# Mutating a minibinder against Yersinia UPF0125 protein YPO1103

The binder covers a surface of the UPF0125 protein YPO1103/y3077/YP_1053 made of several strands, the neighboring loops and a helix near the C-terminus. Hydrophobic side chains lie there among polar and charged ones.

Target sequence: MPDIRVEVVYALSERQYLRTVSLVVGSTVEDAIKASGLLELRPDIDLEKNKVGIYSRPVKLGDKLNDGDRVEIYRPLIADPKELRRQRAEQAKK

Starting binder, 87 residues: SDIEDFYSILQTAIFIYSVAAQKFEKGELTEQDLKHLSGHLEYLWNFYEKKVGPEGNEVSKELKEMLKDLIKKYKKLKKEFEKRKKQ

Computed backbone of the complex, before any changes:
Amino acid sequence: MPDIRVEVVYALSERQYLRTVSLVVGSTVEDAIKASGLLELRPDIDLEKNKVGIYSRPVKLGDKLNDGDRVEIYRPLIADPKELRRQRAEQAKK
Amino acid sequence: SDIEDFYSILQTAIFIYSVAAQKFEKGELTEQDLKHLSGHLEYLWNFYEKKVGPEGNEVSKELKEMLKDLIKKYKKLKKEFEKRKKQ
Repeated sequence: MPDIRVEVVYALSERQYLRTVSLVVGSTVEDAIKASGLLELRPDIDLEKNKVGIYSRPVKLGDKLNDGDRVEIYRPLIADPKELRRQRAEQAKK
Repeated sequence: SDIEDFYSILQTAIFIYSVAAQKFEKGELTEQDLKHLSGHLEYLWNFYEKKVGPEGNEVSKELKEMLKDLIKKYKKLKKEFEKRKKQ
């Protein structure tokens, strides 16, 4: 039976997670997130609240995956101008 | 809010760029990787113009600059990828 390989990403400003999972063809976005182990590792993830996407494009948990897709779990972030300026300065060093 | 959503997606794109840059250094970056990253940036730019820029506040201005910084990094990475491909 053919499998697909997909990535699941959850990126915080100070910590980033990238997991690769193998799933059967026909698996959903929710299947990938559950298989990634991120829900157990990060209890702050709540699929009723966190928005999800594939390559920035918003998707639904029930949407089917293709081989090579990258599921993105978006952290609800509060945007603060002082912190944004600080982050930009740090990124400029690289 | 739209600003918080934009910022969240932008943070993910920044991380994805860093993954792509690491792939490039290892010789593993593909044209598909770059296509996906450019799609990220195109989506974010359109989102900014429609939903974030009109707010006109200090946060929205900083977020625009963050996105511009990322676009510069992407263009540099793409240029280096194209050079390696032509060799």

The binder's first helix lies against the target's strands and loops, its second meets the loop around target Y55, and its third runs along the target helix bearing L84 and R88. All structures here are computed, so every effect on binding is a prediction, not a measurement. Each variant is built on and compared with the current lead, the best design so far.

## E55→I

Q: Binder E55, in the second helix, has no lasting contact with the target. What does isoleucine do there?

A: Predicted binding is essentially unchanged, and the starting design remains the current lead. I55 also stays clear of the target. Elsewhere, small gains around target L77 accompany the loss of the salt bridge between binder E62 and target R85.

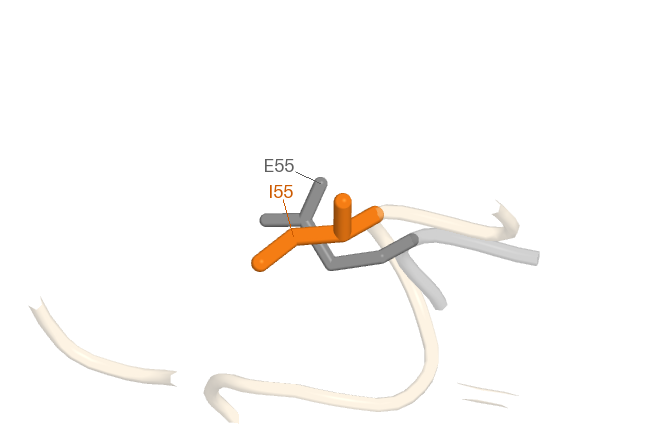
E55→I, with no target residue near enough to draw; close-ups show the old side chain in gray, the new in orange and target residues in blue. Each close-up shows one of several predicted models, with close polar atoms joined by dashes; the text counts only contacts that most of the models share.

## A20→D

Q: Binder A20, in the first helix, makes no consistent target contact. How does aspartate fare in its place?

A: Predicted binding is stronger, and this variant becomes the current lead. D20 has no stable partner either, though binder S8 now touches target L77. A negative charge might suit the target's R70, but the contacts here do not explain the gain.

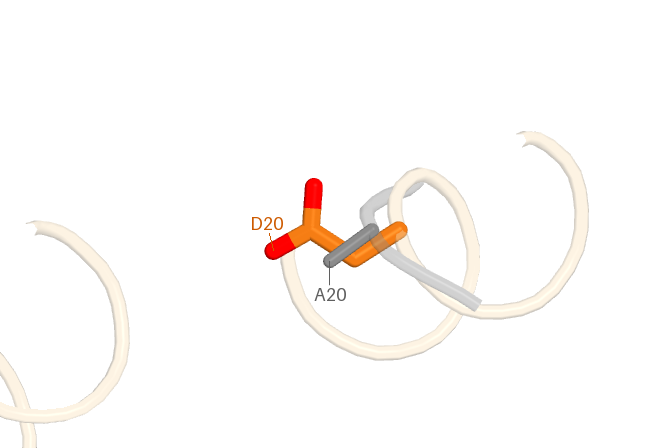
A20→D, with no target residue close enough to be shown.

## H40→Q

Q: Binder H40, in the second helix, rests against target Y55 and S56 and hydrogen-bonds to target S56 and E72. What happens with glutamine?

A: The mutation is predicted to strengthen binding and joins A20→D in the current lead. Q40 keeps the same partners, while binder S8 loses its hydrogen bond to the backbone of target R75. A flexible amide may fit this polar site more comfortably than a ring, though the contacts alone do not show why.

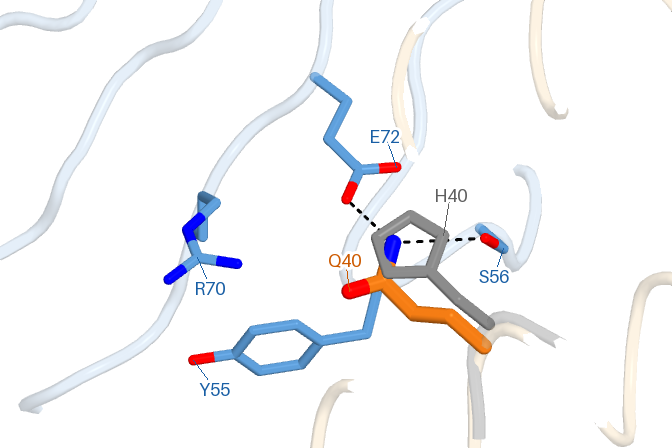
H40→Q beside target Y55, S56, R70 and E72.

## V19→H/H36→N/D69→H

Q: Binder V19 touches target L18, binder H36 lies against target Y55 and hydrogen-bonds to it, and binder D69 forms a salt bridge with target R88. What follows when they become histidine, asparagine and histidine?

A: The variant is a better predicted binder, and all three mutations enter the current lead. H19 and N36 preserve their predecessors' contacts, while H69 trades the salt bridge for contact with target Q91. Binder S8 regains its hydrogen bond to target R75. Because the mutations arrive together, none can be credited individually.

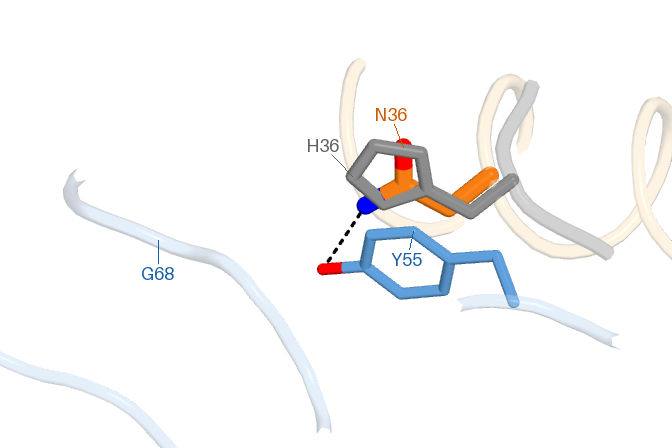
H36→N with target Y55 and G68.

## F15→R

Q: Binder F15, in the first helix, sits against V9, A11, Q16 and L18 on the target's strands. What is the effect of arginine?

A: Predicted binding is weaker, so the current lead keeps F15. The arginine touches target A11 and S13 and hydrogen-bonds to the backbone of target L12, but leaves V9, Q16 and L18. Binder H19 also loses target L18. A charged side chain probably cannot replace the ring's cover of this largely hydrophobic patch.

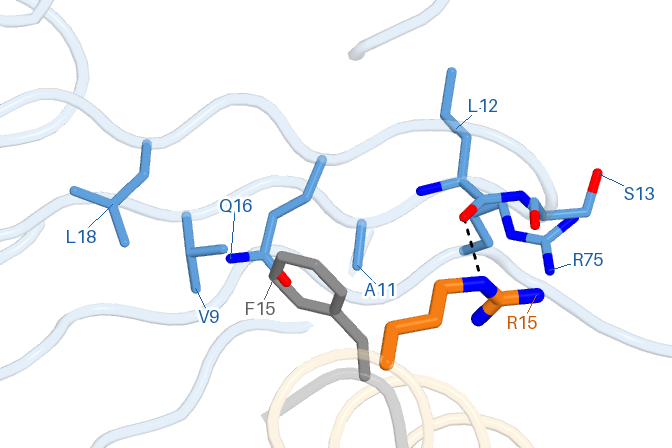
F15→R among target V9, A11, L12, S13, Q16 and L18.

## F15→R/N46→D/E65→K

Q: Here arginine replaces binder F15 on the strand patch, aspartate replaces binder N46, which has no regular target contact, and lysine replaces binder E65, which leans on target R88. How does the combination do?

A: It is a poorer predicted binder and is set aside. The arginine reaches only target A11, D46 finds no partner, and K65 puts a positive charge beside target R88. F15→R alone gives a similar decline, so the other mutations need not be contributing.

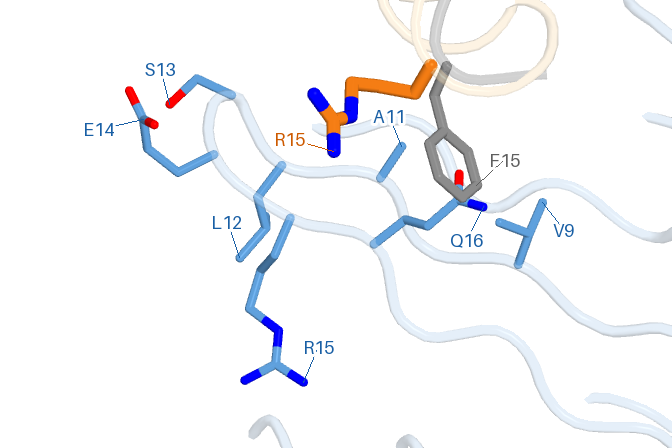
F15→R near target V9, A11, S13 and Q16.

## Y7→Q

Q: Binder Y7, in the first helix, contacts target L77, I78, A79 and L84 and hydrogen-bonds to target Q87. What comes of substituting glutamine?

A: Predicted binding holds about level, and the current lead retains Y7. Q7 still touches target L77 and L84 but gives up the rest. The remaining interface apparently absorbs the loss.

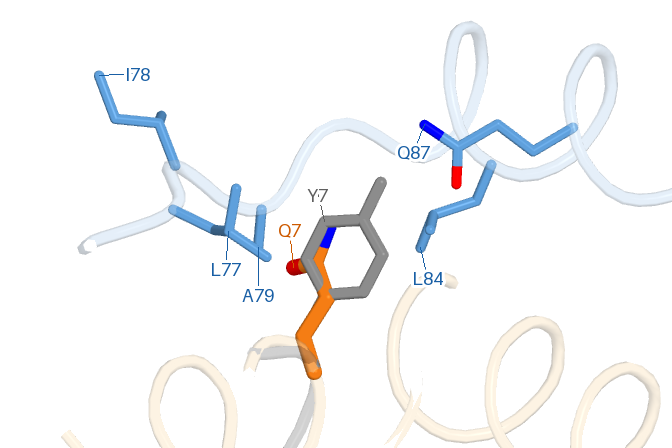
Y7→Q with target L77, I78, A79, L84 and Q87.

## I9→A

Q: Binder I9, in the first helix, lies against target S56 and Y74. What if it becomes alanine?

A: There is little change in predicted binding, and the current lead stands. A9 keeps target Y74, while binder L44 now meets target S56, perhaps compensating for the shorter side chain.

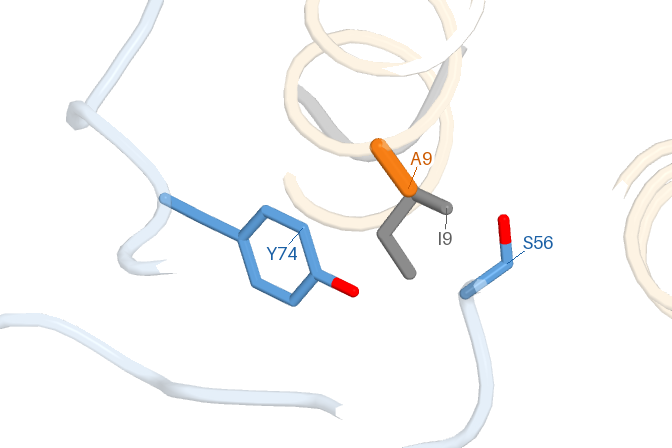
I9→A next to target S56 and Y74.

## Y43→F

Q: Binder Y43, in the second helix, covers target S56, R57 and P58. How does phenylalanine compare?

A: It is an equally good predicted binder, or nearly so, and is not carried forward. F43 covers the same loop residues, suggesting that the hydroxyl adds little.

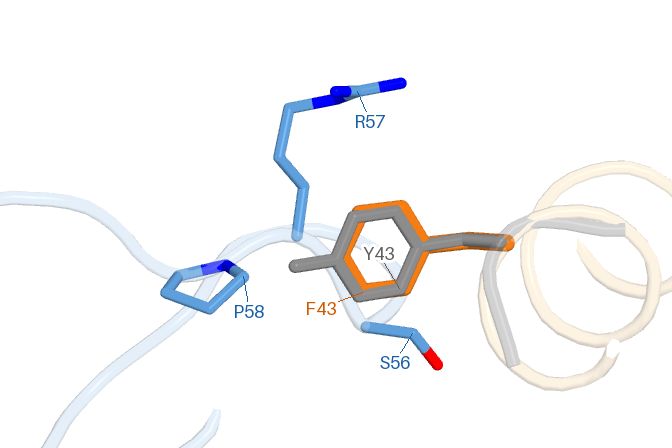
Y43→F against target S56, R57 and P58.

## D5→E/Y7→Q/F15→R

Q: Binder D5 forms a salt bridge with target K51, Y7 contacts the target from L77 to Q87, and F15 covers the strand patch. What do glutamate, glutamine and arginine at these first-helix positions produce?

A: Predicted binding is much weaker, and the variant is dropped. E5 only grazes target K51 and P58, without a salt bridge. Q7 keeps just target L77 and L84, and the arginine touches target A11 and the target's own R15. The decline exceeds that of F15→R alone, possibly because several holds loosen together. The share due to D5→E is unknown.

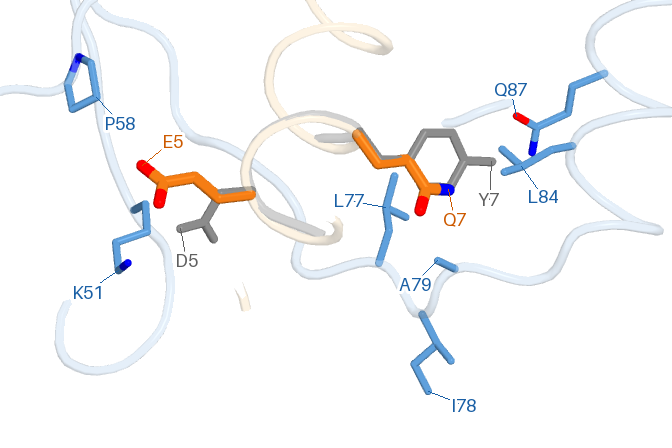
Y7→Q and D5→E with target K51, P58, L77, L84 and Q87.

## E62→Y

Q: Binder E62, in the third helix, touches target L84 and forms salt bridges with target R85 and R88. What does tyrosine change?

A: Predicted binding stays much the same, so E62 remains. Y62 lies along target L84, R85 and R88, while binder M66 loses R88. The ring's contact with the arginines may offset the missing salt bridges.

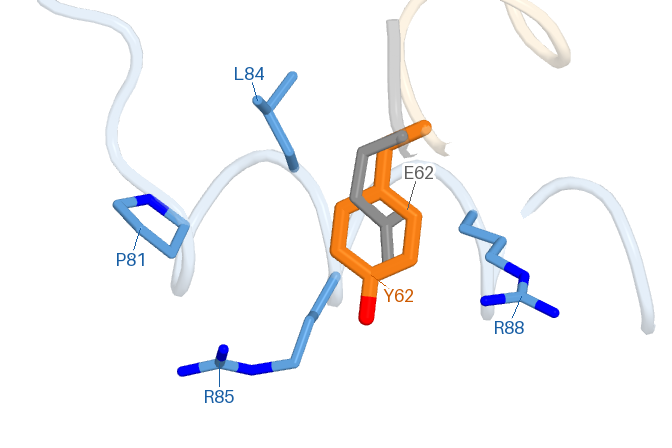
E62→Y facing target P81, L84, R85 and R88.

## L44→E

Q: Binder L44, in the second helix, just brushes target S56. What is the result with glutamate?

A: The mutation is predicted to leave binding about where it was and is not adopted. E44 hydrogen-bonds to target S56, and binder D20 gains a salt bridge with target R70. These polar contacts may only repay the cost of shedding water.

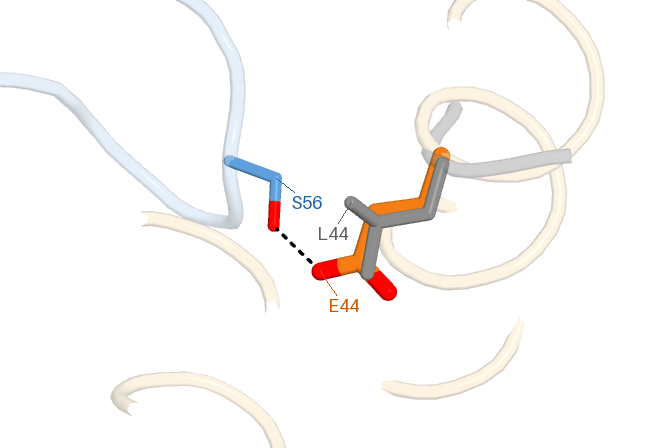
L44→E beside target S56.

## Y7→Q/F15→R/Y43→F

Q: Binder Y7 meets the target around L77, F15 meets the strand patch, and Y43 meets target S56 through P58. What happens when they become glutamine, arginine and phenylalanine?

A: This is a far poorer predicted binder, and the current lead is kept. F43 preserves its contacts, Q7 retains only target L77 and L84, and the arginine again moves to target A11 and R15. Y7→Q and Y43→F are each neutral alone, so one or both seem to become costly once F15 is gone. Y7→Q, which sheds contacts, is the likelier candidate.

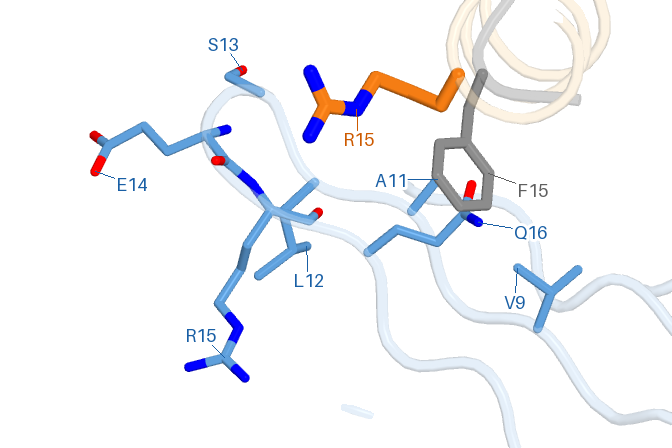
F15→R alongside target V9, A11, R15 and Q16.

## Q11→P

Q: Binder Q11, in the first helix, touches target L77 and hydrogen-bonds to target Q87. How does proline perform?

A: Predicted binding hardly moves, and Q11 stays. P11 only skims target L77, and binder Q40 loses its hydrogen bond to target E72. New contacts, including a salt bridge from binder D20 to target R70, may compensate. Proline usually strains a helix, so this tolerance deserves caution.

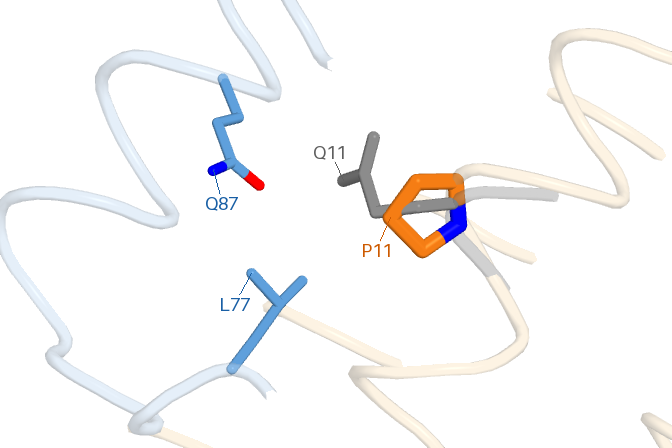
Q11→P with target L77 and Q87.

## I9→Q/F15→D/E58→M

Q: Binder I9 touches target S56 and Y74, F15 covers the strand patch, and E58, in the third helix, contacts target P81 and forms a salt bridge with target R85. What do glutamine, aspartate and methionine bring?

A: Together they are predicted to weaken binding greatly and are discarded. Q9 keeps only target Y74, and M58 scarcely reaches target R85. D15 gains a salt bridge with target R75 and a hydrogen bond to the backbone of target S13, but abandons V9, Q16 and L18. Losing the ring is a plausible cause, although none of these mutations is tested alone.

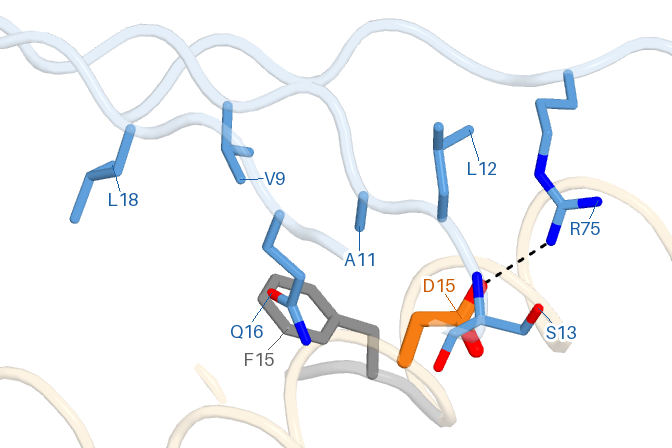
F15→D amid target V9, A11, S13, Q16, L18 and R75.

## E58→R

Q: Binder E58 rests on target P81 and pairs with target R85. What does reversing its charge do?

A: Predicted binding is roughly unaffected, and the current lead keeps E58. R58 loses both contacts and sits near the like charge of target R85. A flexible side chain here can perhaps turn toward solvent at little cost.

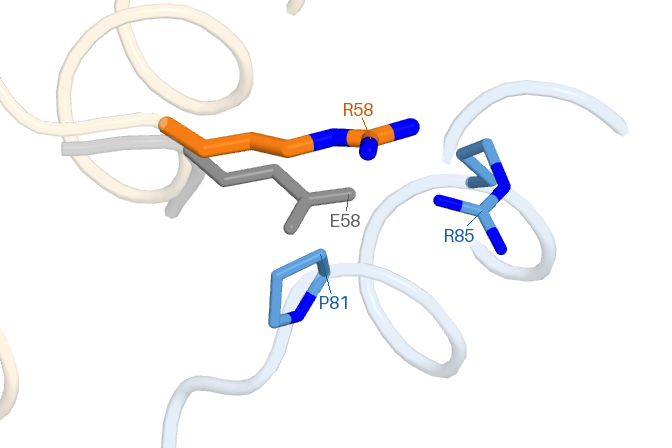
E58→R near target P81 and R85.

## N36→L

Q: Binder N36, in the second helix, lies against target Y55 and hydrogen-bonds to it. What happens with leucine, which is similar in size?

A: Leucine is predicted to weaken binding, so N36 stays. L36 still touches target Y55 but cannot hydrogen-bond through its side chain. Histidine and asparagine both make that bond, which suggests that it matters here.

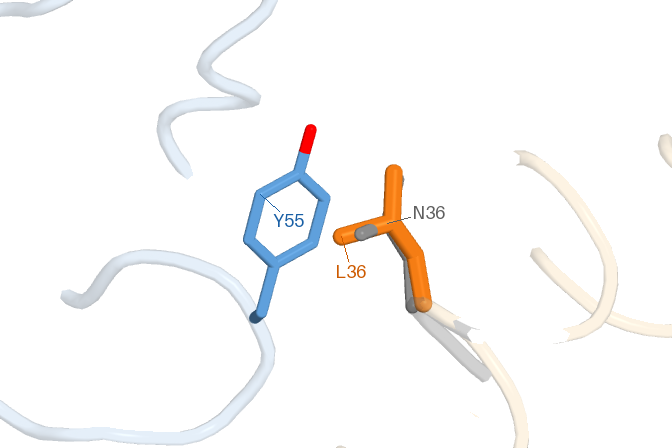
N36→L against target Y55.

## The final design

The best design carries V19→H/A20→D/H36→N/H40→Q/D69→H. Its predicted binding is far stronger than the starting design's, and its interface is modeled with confidence.

Final sequence: SDIEDFYSILQTAIFIYSHDAQKFEKGELTEQDLKNLSGQLEYLWNFYEKKVGPEGNEVSKELKEMLKHLIKKYKKLKKEFEKRKKQ

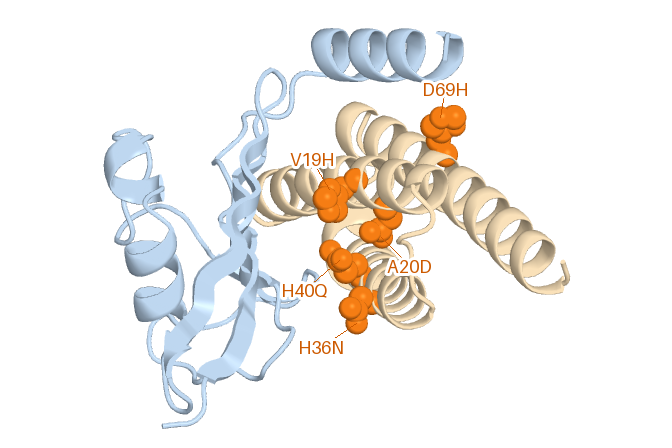
The final complex, with the target in pale blue, the binder in pale orange and side chains that differ from the start as orange spheres.

## What this target wants from a binder

The predictions favor a hydrophobic ring at binder position 15, covering target V9, A11, Q16 and L18. Every variant with a charge there is a poorer predicted binder, even when it makes new polar contacts.

Along the target's Y55 loop, they favor hydrogen-bonding side chains: asparagine rather than leucine at binder position 36, and glutamine over histidine at 40, reaching target S56 and E72. Either tyrosine or phenylalanine serves at binder position 43. Aspartate is preferred to alanine at 20, for reasons that remain unclear, while the histidines at 19 and 69 are supported only as part of a group.

Binder positions 9, 11, 44, 55, 58 and 62 tolerate the single mutations tried, and the salt bridges to target R85 appear dispensable one at a time. Tyrosine at binder position 7 is replaceable alone but seems worth keeping over target L77 and L84. The predictions argue most strongly against putting a charge at 15 while also loosening other contacts of the first helix.